# Minibinder variants against an ASCH domain-containing protein

Target, an ASCH domain-containing protein: MLPPDEVAALPRGEYALPGPLRDRLVAAILTGKKTTTSSLAAEYSLTHTPLPRPGDREVVVDSAGQPVCVTENEQVEIRPLGQVTTAHALGEGEGFANVAEWRAAHVEFWQSLATEPVPLDDDTDVVCVRFRVVQRL

Starting binder and first baseline: YPPPAWRAPDGNPDMQVRFAEGLVRYMEKRIPDLARAIEEAESARERREAIEAYGSSLDQLPEAFLILERVKRERAEARARAQ

All structures and effects on binding here were computed from a predicted interface, not measured.

## The helices and the N-terminal loop

Against the baseline, the p.Gln60Arg variant lost heavily on predicted affinity. Gln60, in the binder's second helix, had rested against target Leu17. The variant could not be placed reliably on the target, but a longer, charged side chain plausibly suited that hydrophobic neighbor poorly.

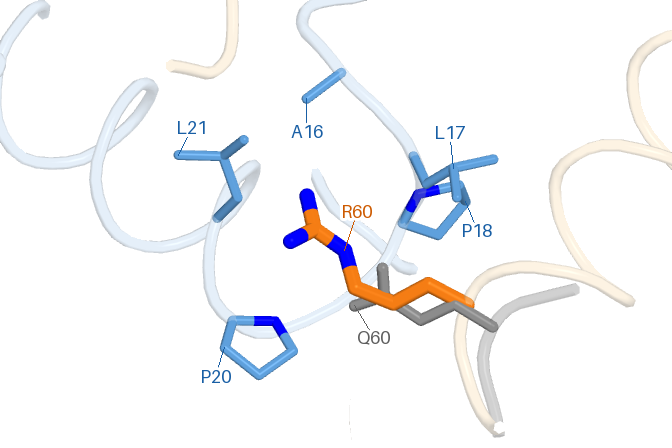
The p.Gln60Arg variant laid onto the baseline pose, with the old side chain gray, the new one orange, and target residues including Leu17 and Pro18 blue. These views use one predicted model apiece and draw its polar contacts as dashes; the description keeps to bonds found in a majority of the models.

The p.Arg25Tyr variant was expected to bind far less avidly than the baseline. Arg25, in the binder's first helix, had hydrogen-bonded to the backbone of target Ser112 and Leu113. No dependable complex emerged, and tyrosine probably could not match arginine's ability to reach several carbonyls at the end of a target helix.

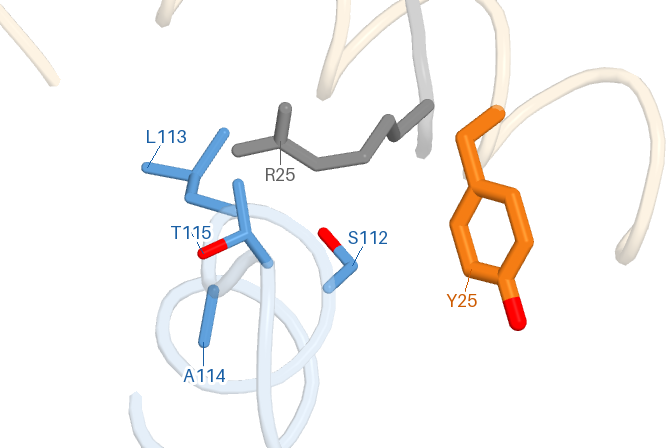
The p.Arg25Tyr mutation beside target Ser112, Leu113 and Thr115.

The variant pairing p.Arg7Leu with p.Ala8Tyr was modelled as a severely compromised binder. In the binder's N-terminal loop, Arg7 had formed a salt bridge with target Glu58 and touched target Tyr15 and Thr37, while Ala8 had shared a backbone hydrogen bond with target Glu14. Leucine could not supply that charge, but the new binding mode was uncertain and either mutation could have been responsible.

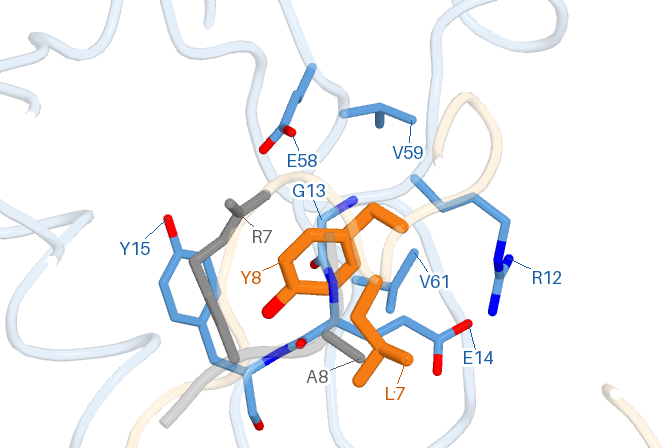
The p.Arg7Leu and p.Ala8Tyr mutations laid onto the baseline pose near target Glu14, Tyr15 and Glu58.

Together, p.Arg7Pro and p.Ile67Pro lost to the baseline on computed affinity. Proline removed the binder's charge opposite target Glu58, and in the second helix it replaced an isoleucine that had only grazed target Leu17 and Pro18. With no trustworthy placement, a lost salt bridge and a distorted helix both remained possible causes.

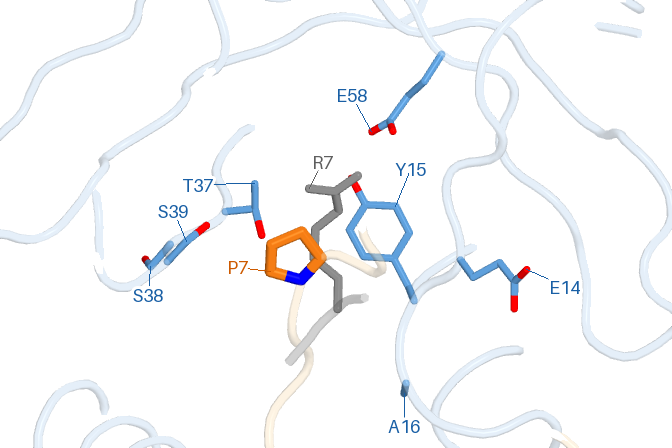
The p.Arg7Pro mutation with target Tyr15, Thr37 and Glu58.

The variant carrying p.Arg25Asp and p.Met27Gln was predicted to bind much less avidly than the baseline. In the binder's first helix, aspartate could not donate Arg25's hydrogen bonds to the backbone of target Ser112 and Leu113, whereas Met27 had scarcely reached target Leu17. That made position 25 the likelier cause, although the complex was unresolved and glutamine might also have disturbed the fold.

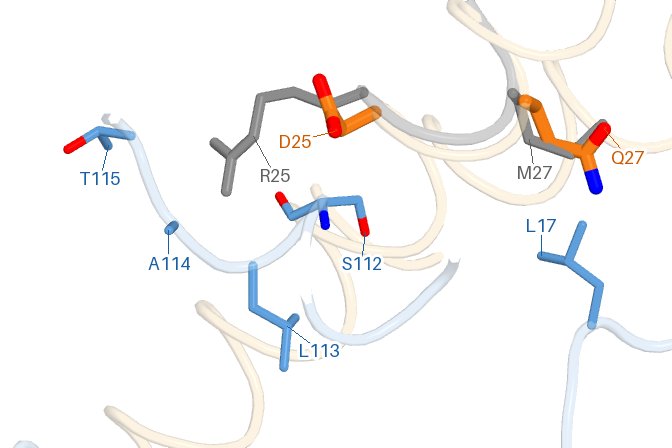
The p.Arg25Asp and p.Met27Gln mutations overlaid on the baseline pose, with target Leu17, Ser112 and Leu113.

With p.Trp6Met and p.Arg25Phe, the design behaved in the prediction as a compromised binder. Binder Trp6 had lain against target Ala16 and Phe109 and paired its backbone with that of Ala16. Methionine lacked the broad ring, and phenylalanine lacked arginine's hydrogen-bond donors. No reliable arrangement showed which loss mattered more.

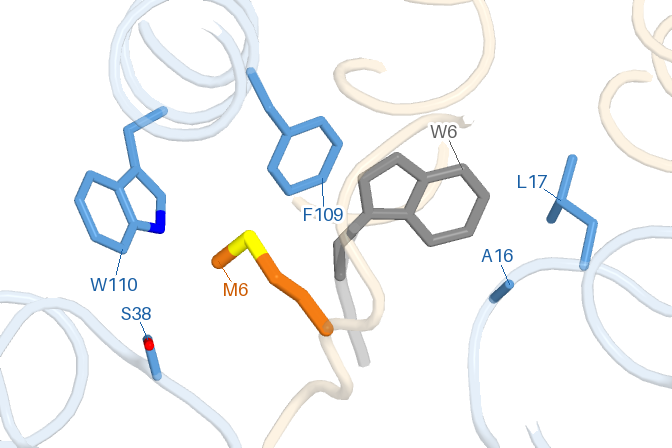
The p.Trp6Met mutation among target Ala16, Leu17 and Phe109.

The p.Ala64Phe variant fell far behind the baseline on predicted affinity. Ala64, in the binder's second helix, had set its methyl group directly against target Leu17. The variant's position was uncertain, but the result suggested too little room for an aromatic ring, however hydrophobic.

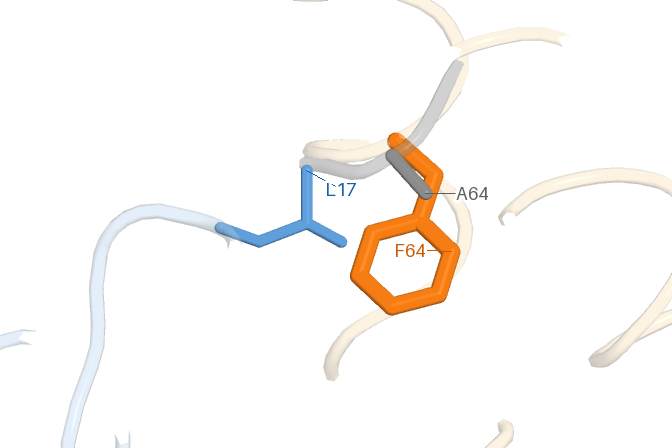
The p.Ala64Phe mutation next to target Leu17.

The variant combining p.Pro3His and p.Met15Lys was expected to bind less avidly than the baseline. Binder Pro3 had touched target Leu21 from the loop, and Met15, in the first helix, had nestled among target Glu43, Tyr44, Thr47 and Thr49. Partly burying a lysine there may have been costly, though the mutations were not separated and no convincing complex was obtained.

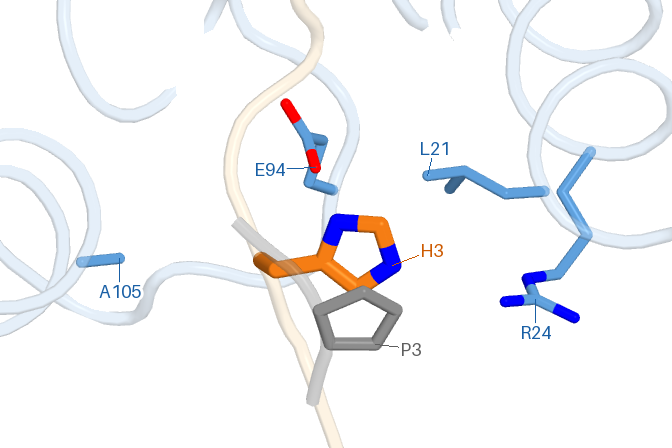
The p.Pro3His mutation near target Leu21, Arg24 and Glu94.

Variant p.Gly22Ala was modelled as a weaker binder than the baseline. Gly22, in the binder's first helix, had made a backbone hydrogen bond to target Ser112. Alanine instead pressed against target Phe109, Ser112 and Leu113, without that bond. Its methyl group may have obstructed a close approach between the helices, so added contact did not mean a better fit.

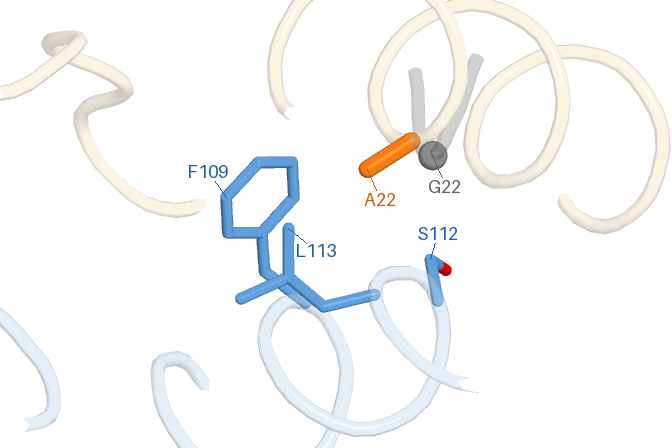
The p.Gly22Ala mutation facing target Phe109, Ser112 and Leu113.

Against the baseline, the p.Ala5His and p.Asn12Ala variant lost by a wide margin on computed affinity. In the binder's loop, Ala5 had touched target Glu94 and bonded through its backbone to target His106, while Asn12 had hydrogen-bonded to target Thr49. Crowding by histidine or loss of the asparagine amide could have contributed, but the geometry was too uncertain to tell.

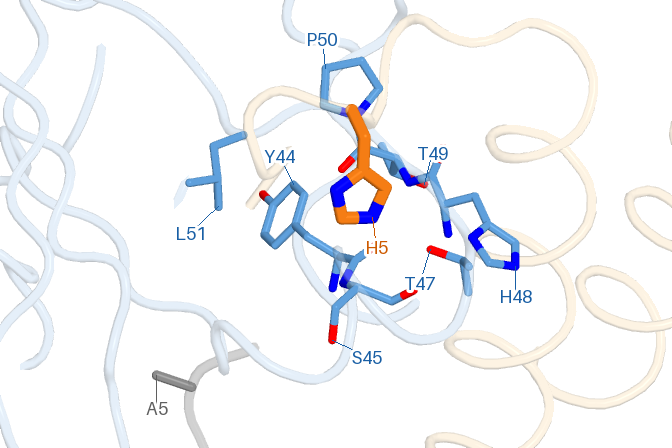
The p.Ala5His variant laid onto the baseline pose, with target Tyr44, Thr47 and Thr49 drawn.

The variant with p.Asp10Tyr and p.Ala64Tyr was predicted to bind far less avidly than the baseline. Binder Asp10 had leaned on target Pro11, and binder Ala64 on target Leu17. No clear binding mode resulted. A ring at position 64 again suggested crowding, although the loop tyrosine's share was unknown. The starting design remained the baseline.

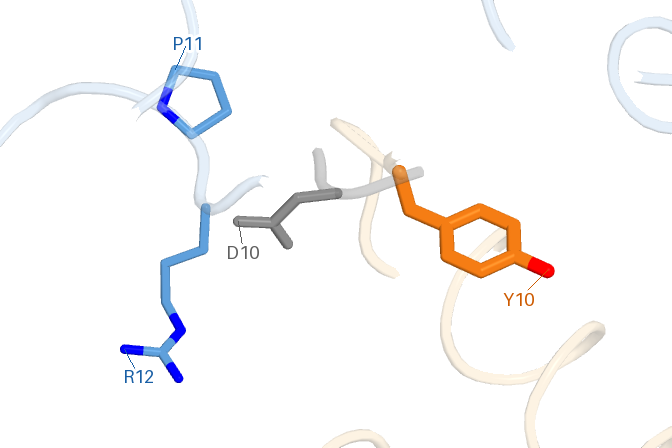
The p.Asp10Tyr mutation beside target Pro11 and Arg12.

## Around target Glu14 and Glu58

Variant p.Ala8Leu behaved in the prediction as a greatly improved binder and became the baseline. Binder Leu8 kept the backbone hydrogen bond to target Glu14 and added side-chain packing against it, probably steadying the loop along the glutamate's nonpolar stem. Elsewhere, binder Pro4, Ala5 and Arg25 gained contact with target His106, Leu25 and Thr115, respectively. Binder Arg7 lost contact with target Thr37, and binder Gly22 and Arg25 lost their hydrogen bonds to target Ser112, so those bonds appeared dispensable.

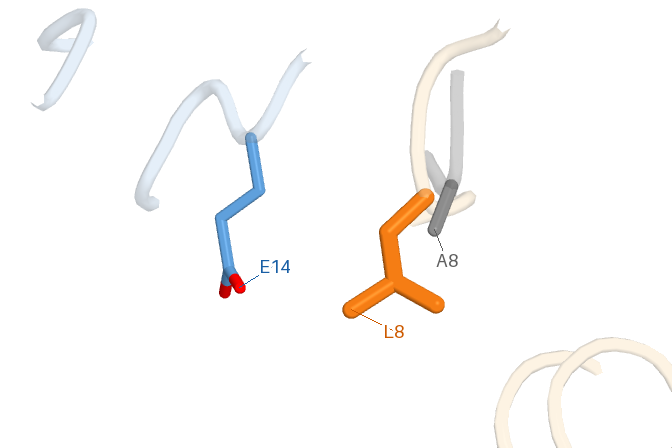
The p.Ala8Leu mutation beside target Glu14.

Against this baseline, the p.Arg7Lys variant roughly tied on predicted affinity and was not carried forward. Like arginine, lysine lay against target Tyr15 and formed a salt bridge with target Glu58. This loop position seemed to need a positive charge on a long side chain, which either residue supplied.

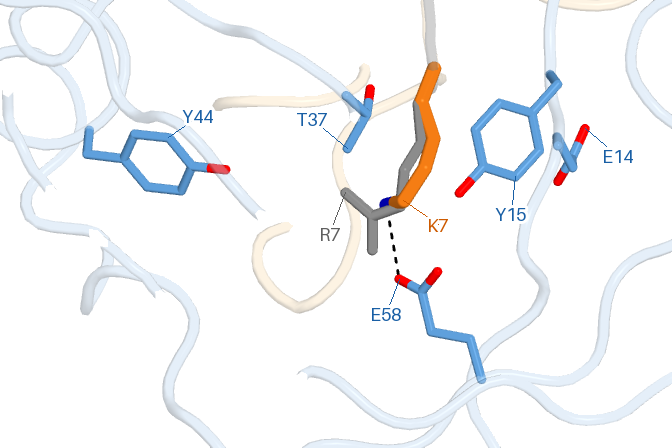
The p.Arg7Lys mutation with target Tyr15 and Glu58.

The variant pairing p.Leu8Tyr with p.Asn12His was expected to bind much less avidly than the baseline. Binder Tyr8 only brushed target Arg12 and Glu14, giving up leucine's packing and backbone bond. Binder His12 touched target Thr49 and Pro50 but lacked asparagine's hydrogen bonds to target Thr49 and the Thr47 backbone. Binder Trp6 and Glu63 also came away from target Leu17. The larger rings may have displaced the loop, and relief of a like-charge approach between binder Asp10 and target Glu58 did not compensate.

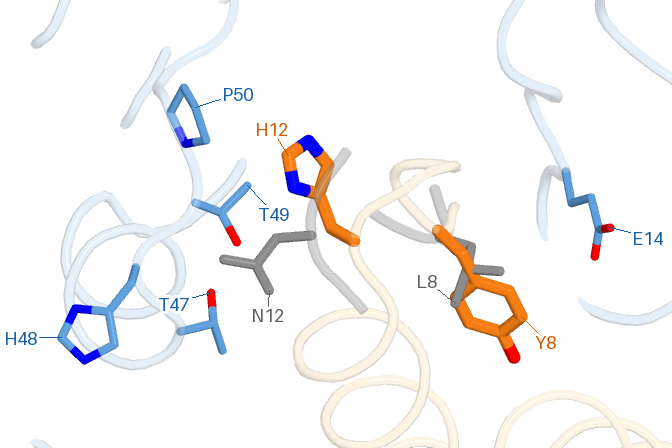
The p.Leu8Tyr and p.Asn12His mutations with target Glu14, Thr47, Thr49 and Pro50.

The variant carrying p.Asp10Thr and p.Ile67Leu was modelled as an improved binder, and both mutations entered the baseline. Binder Asp10 had touched target Pro11 but sat close to the similarly negative target Glu58. Neutral threonine only skimmed target Arg12 and Glu58. In the second helix, Leu67 settled against target Leu17, which isoleucine had hardly reached, while binder Ala64 lost that contact. Reduced repulsion, better hydrophobic fit or both could have explained the gain.

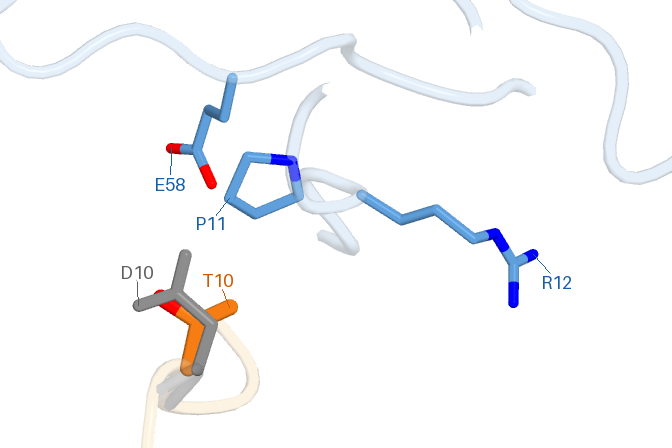
The p.Asp10Thr mutation near target Pro11, Arg12 and Glu58.

## Around target Leu17, Phe109 and Leu113

Combined, p.Phe19Leu and p.Arg70Tyr lost heavily to the baseline on computed affinity. Phe19, in the binder's first helix, had covered target Phe109 and Leu113, whereas leucine made only a glancing contact with the latter. In the second helix, Tyr70 found no consistent partner in place of arginine's salt bridge to target Glu14. Those losses apparently outweighed any relief from removing a positive charge near target Arg12.

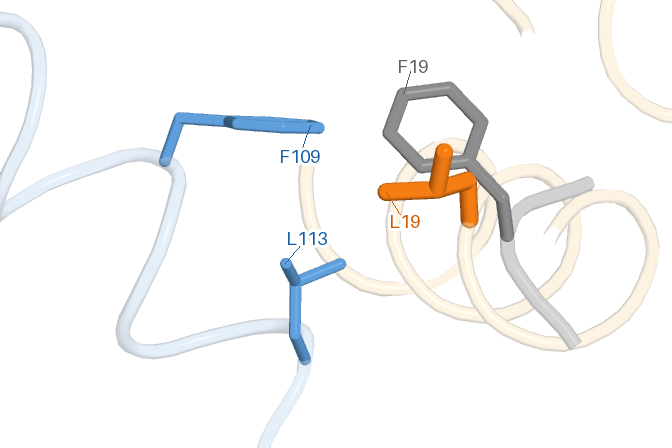
The p.Phe19Leu mutation facing target Phe109 and Leu113.

The variant with p.Leu23Asp and p.Arg70Ala was predicted to bind far less avidly than the baseline. Leu23, in the binder's first helix, had sat among target Leu17, Phe109 and Leu113, a hydrophobic patch presumably hostile to a carboxylate. Alanine also removed the charge that had paired with target Glu14. The complex could not be placed with confidence, and neither effect was isolated.

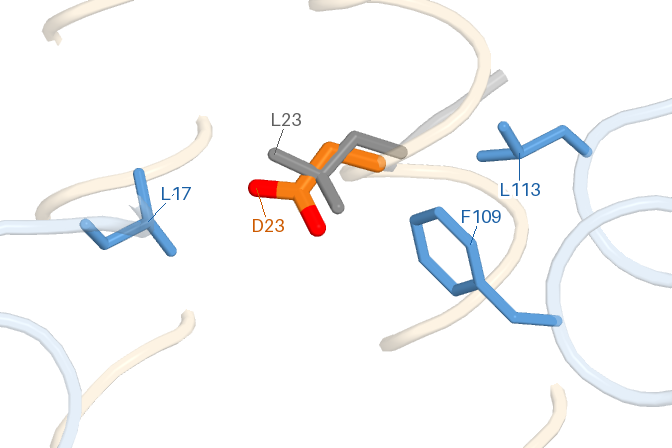
The p.Leu23Asp variant overlaid on the baseline pose, with target Leu17, Phe109 and Leu113.

With p.Arg25Leu and p.Leu67Ser, the design was modelled as a compromised binder. Leucine at binder position 25 still touched target Thr115 but lost arginine's hydrogen bonds to it and to the target Leu113 backbone. Binder Ser67 hardly reached target Leu17, and binder Leu23 lost its contact there too. Both the missing bonds and the thinner hydrophobic cover may have counted.

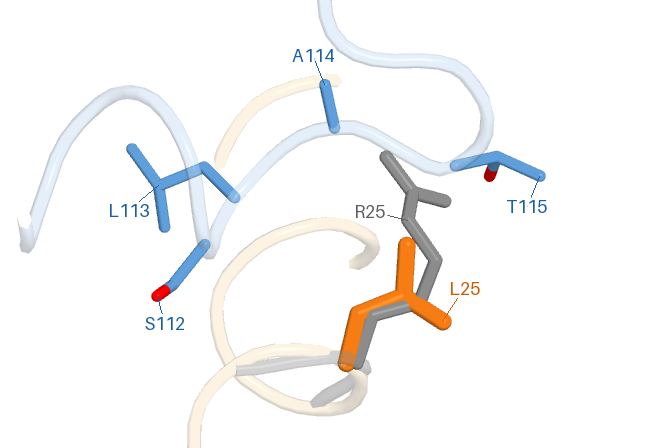
The p.Arg25Leu mutation beside target Ser112, Leu113 and Thr115.

Against the baseline, the p.Pro3Gln and p.Leu23Val variant won on predicted affinity, and both mutations were kept. In the binder's loop, Gln3 rested on target Leu21, which proline had only grazed in this baseline. The smaller binder Val23 retained target Leu17 and Phe109 but gave up Leu113. Binder Pro2 and Tyr26 gained contact with target Phe96 and Glu108, respectively, and binder Arg25 regained its bond to the target Ser112 backbone. Binder Gln60 lost its contact with target Leu17 and its bond to the target Pro18 backbone. The pattern suggested that the binder had reseated, though neither mutation could be credited alone.

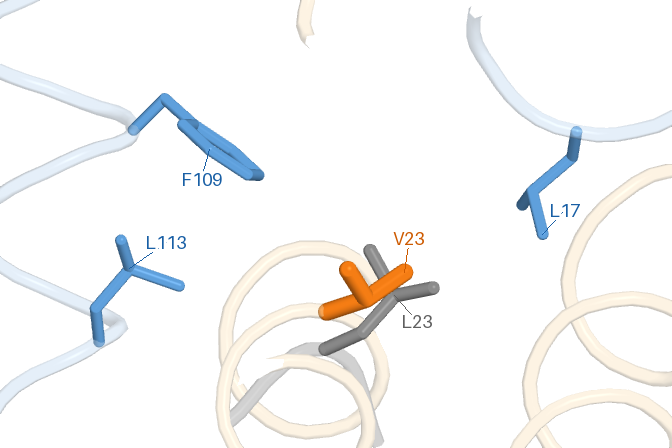
The p.Leu23Val mutation among target Leu17, Phe109 and Leu113.

## The whole interface

The best design carried p.Pro3Gln, p.Ala8Leu, p.Asp10Thr, p.Leu23Val and p.Ile67Leu. It was predicted to bind far better than the starting design, with a confidently modelled interface.

Its sequence: YPQPAWRLPTGNPDMQVRFAEGVVRYMEKRIPDLARAIEEAESARERREAIEAYGSSLDQLPEAFLLLERVKRERAEARARAQ

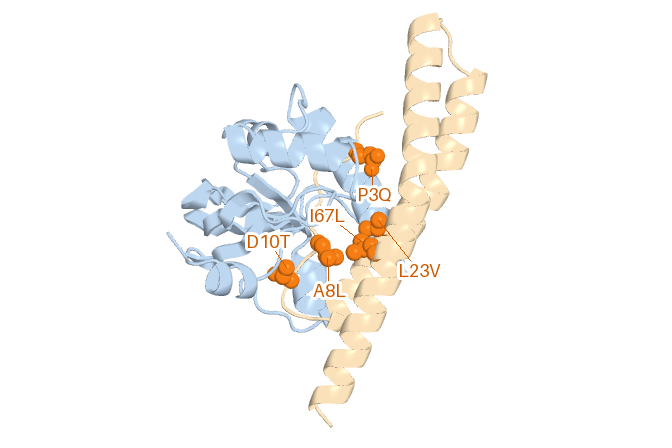
The final complex, with the target pale blue, the binder pale orange, and side chains that differ from the start as orange spheres.

The predictions favored a binder loop whose backbone paired with target Ala16 and Glu14, with tryptophan at position 6 and leucine at 8, the only gain traced to a single mutation. Near target Glu58, they favored arginine or lysine at binder position 7 and neutral threonine at 10, which hydrogen-bonded to that glutamate in the final model. Binder Asn12 and Met15 held the region around target Thr47 and Thr49, and binder Gln3 met target Leu21.

On the helices, the predictions favored well-sized hydrophobic side chains against target Leu17, Phe109 and Leu113: binder Phe19, Val23 and Leu67, with Gly22 and Ala64 kept small. Around that patch, binder Arg25 donated hydrogen bonds to the target backbone, while binder Arg18 and Arg70 formed salt bridges with target Glu43 and Glu14, respectively.

Single mutations argued against added bulk at binder positions 22 and 64, arginine at 60 and tyrosine at 25. Paired mutations argued, less certainly, against tyrosine at 8, charge at 15 or 23, a smaller residue at 19, proline or serine at 67, and removing the positive charge at 7 or 70.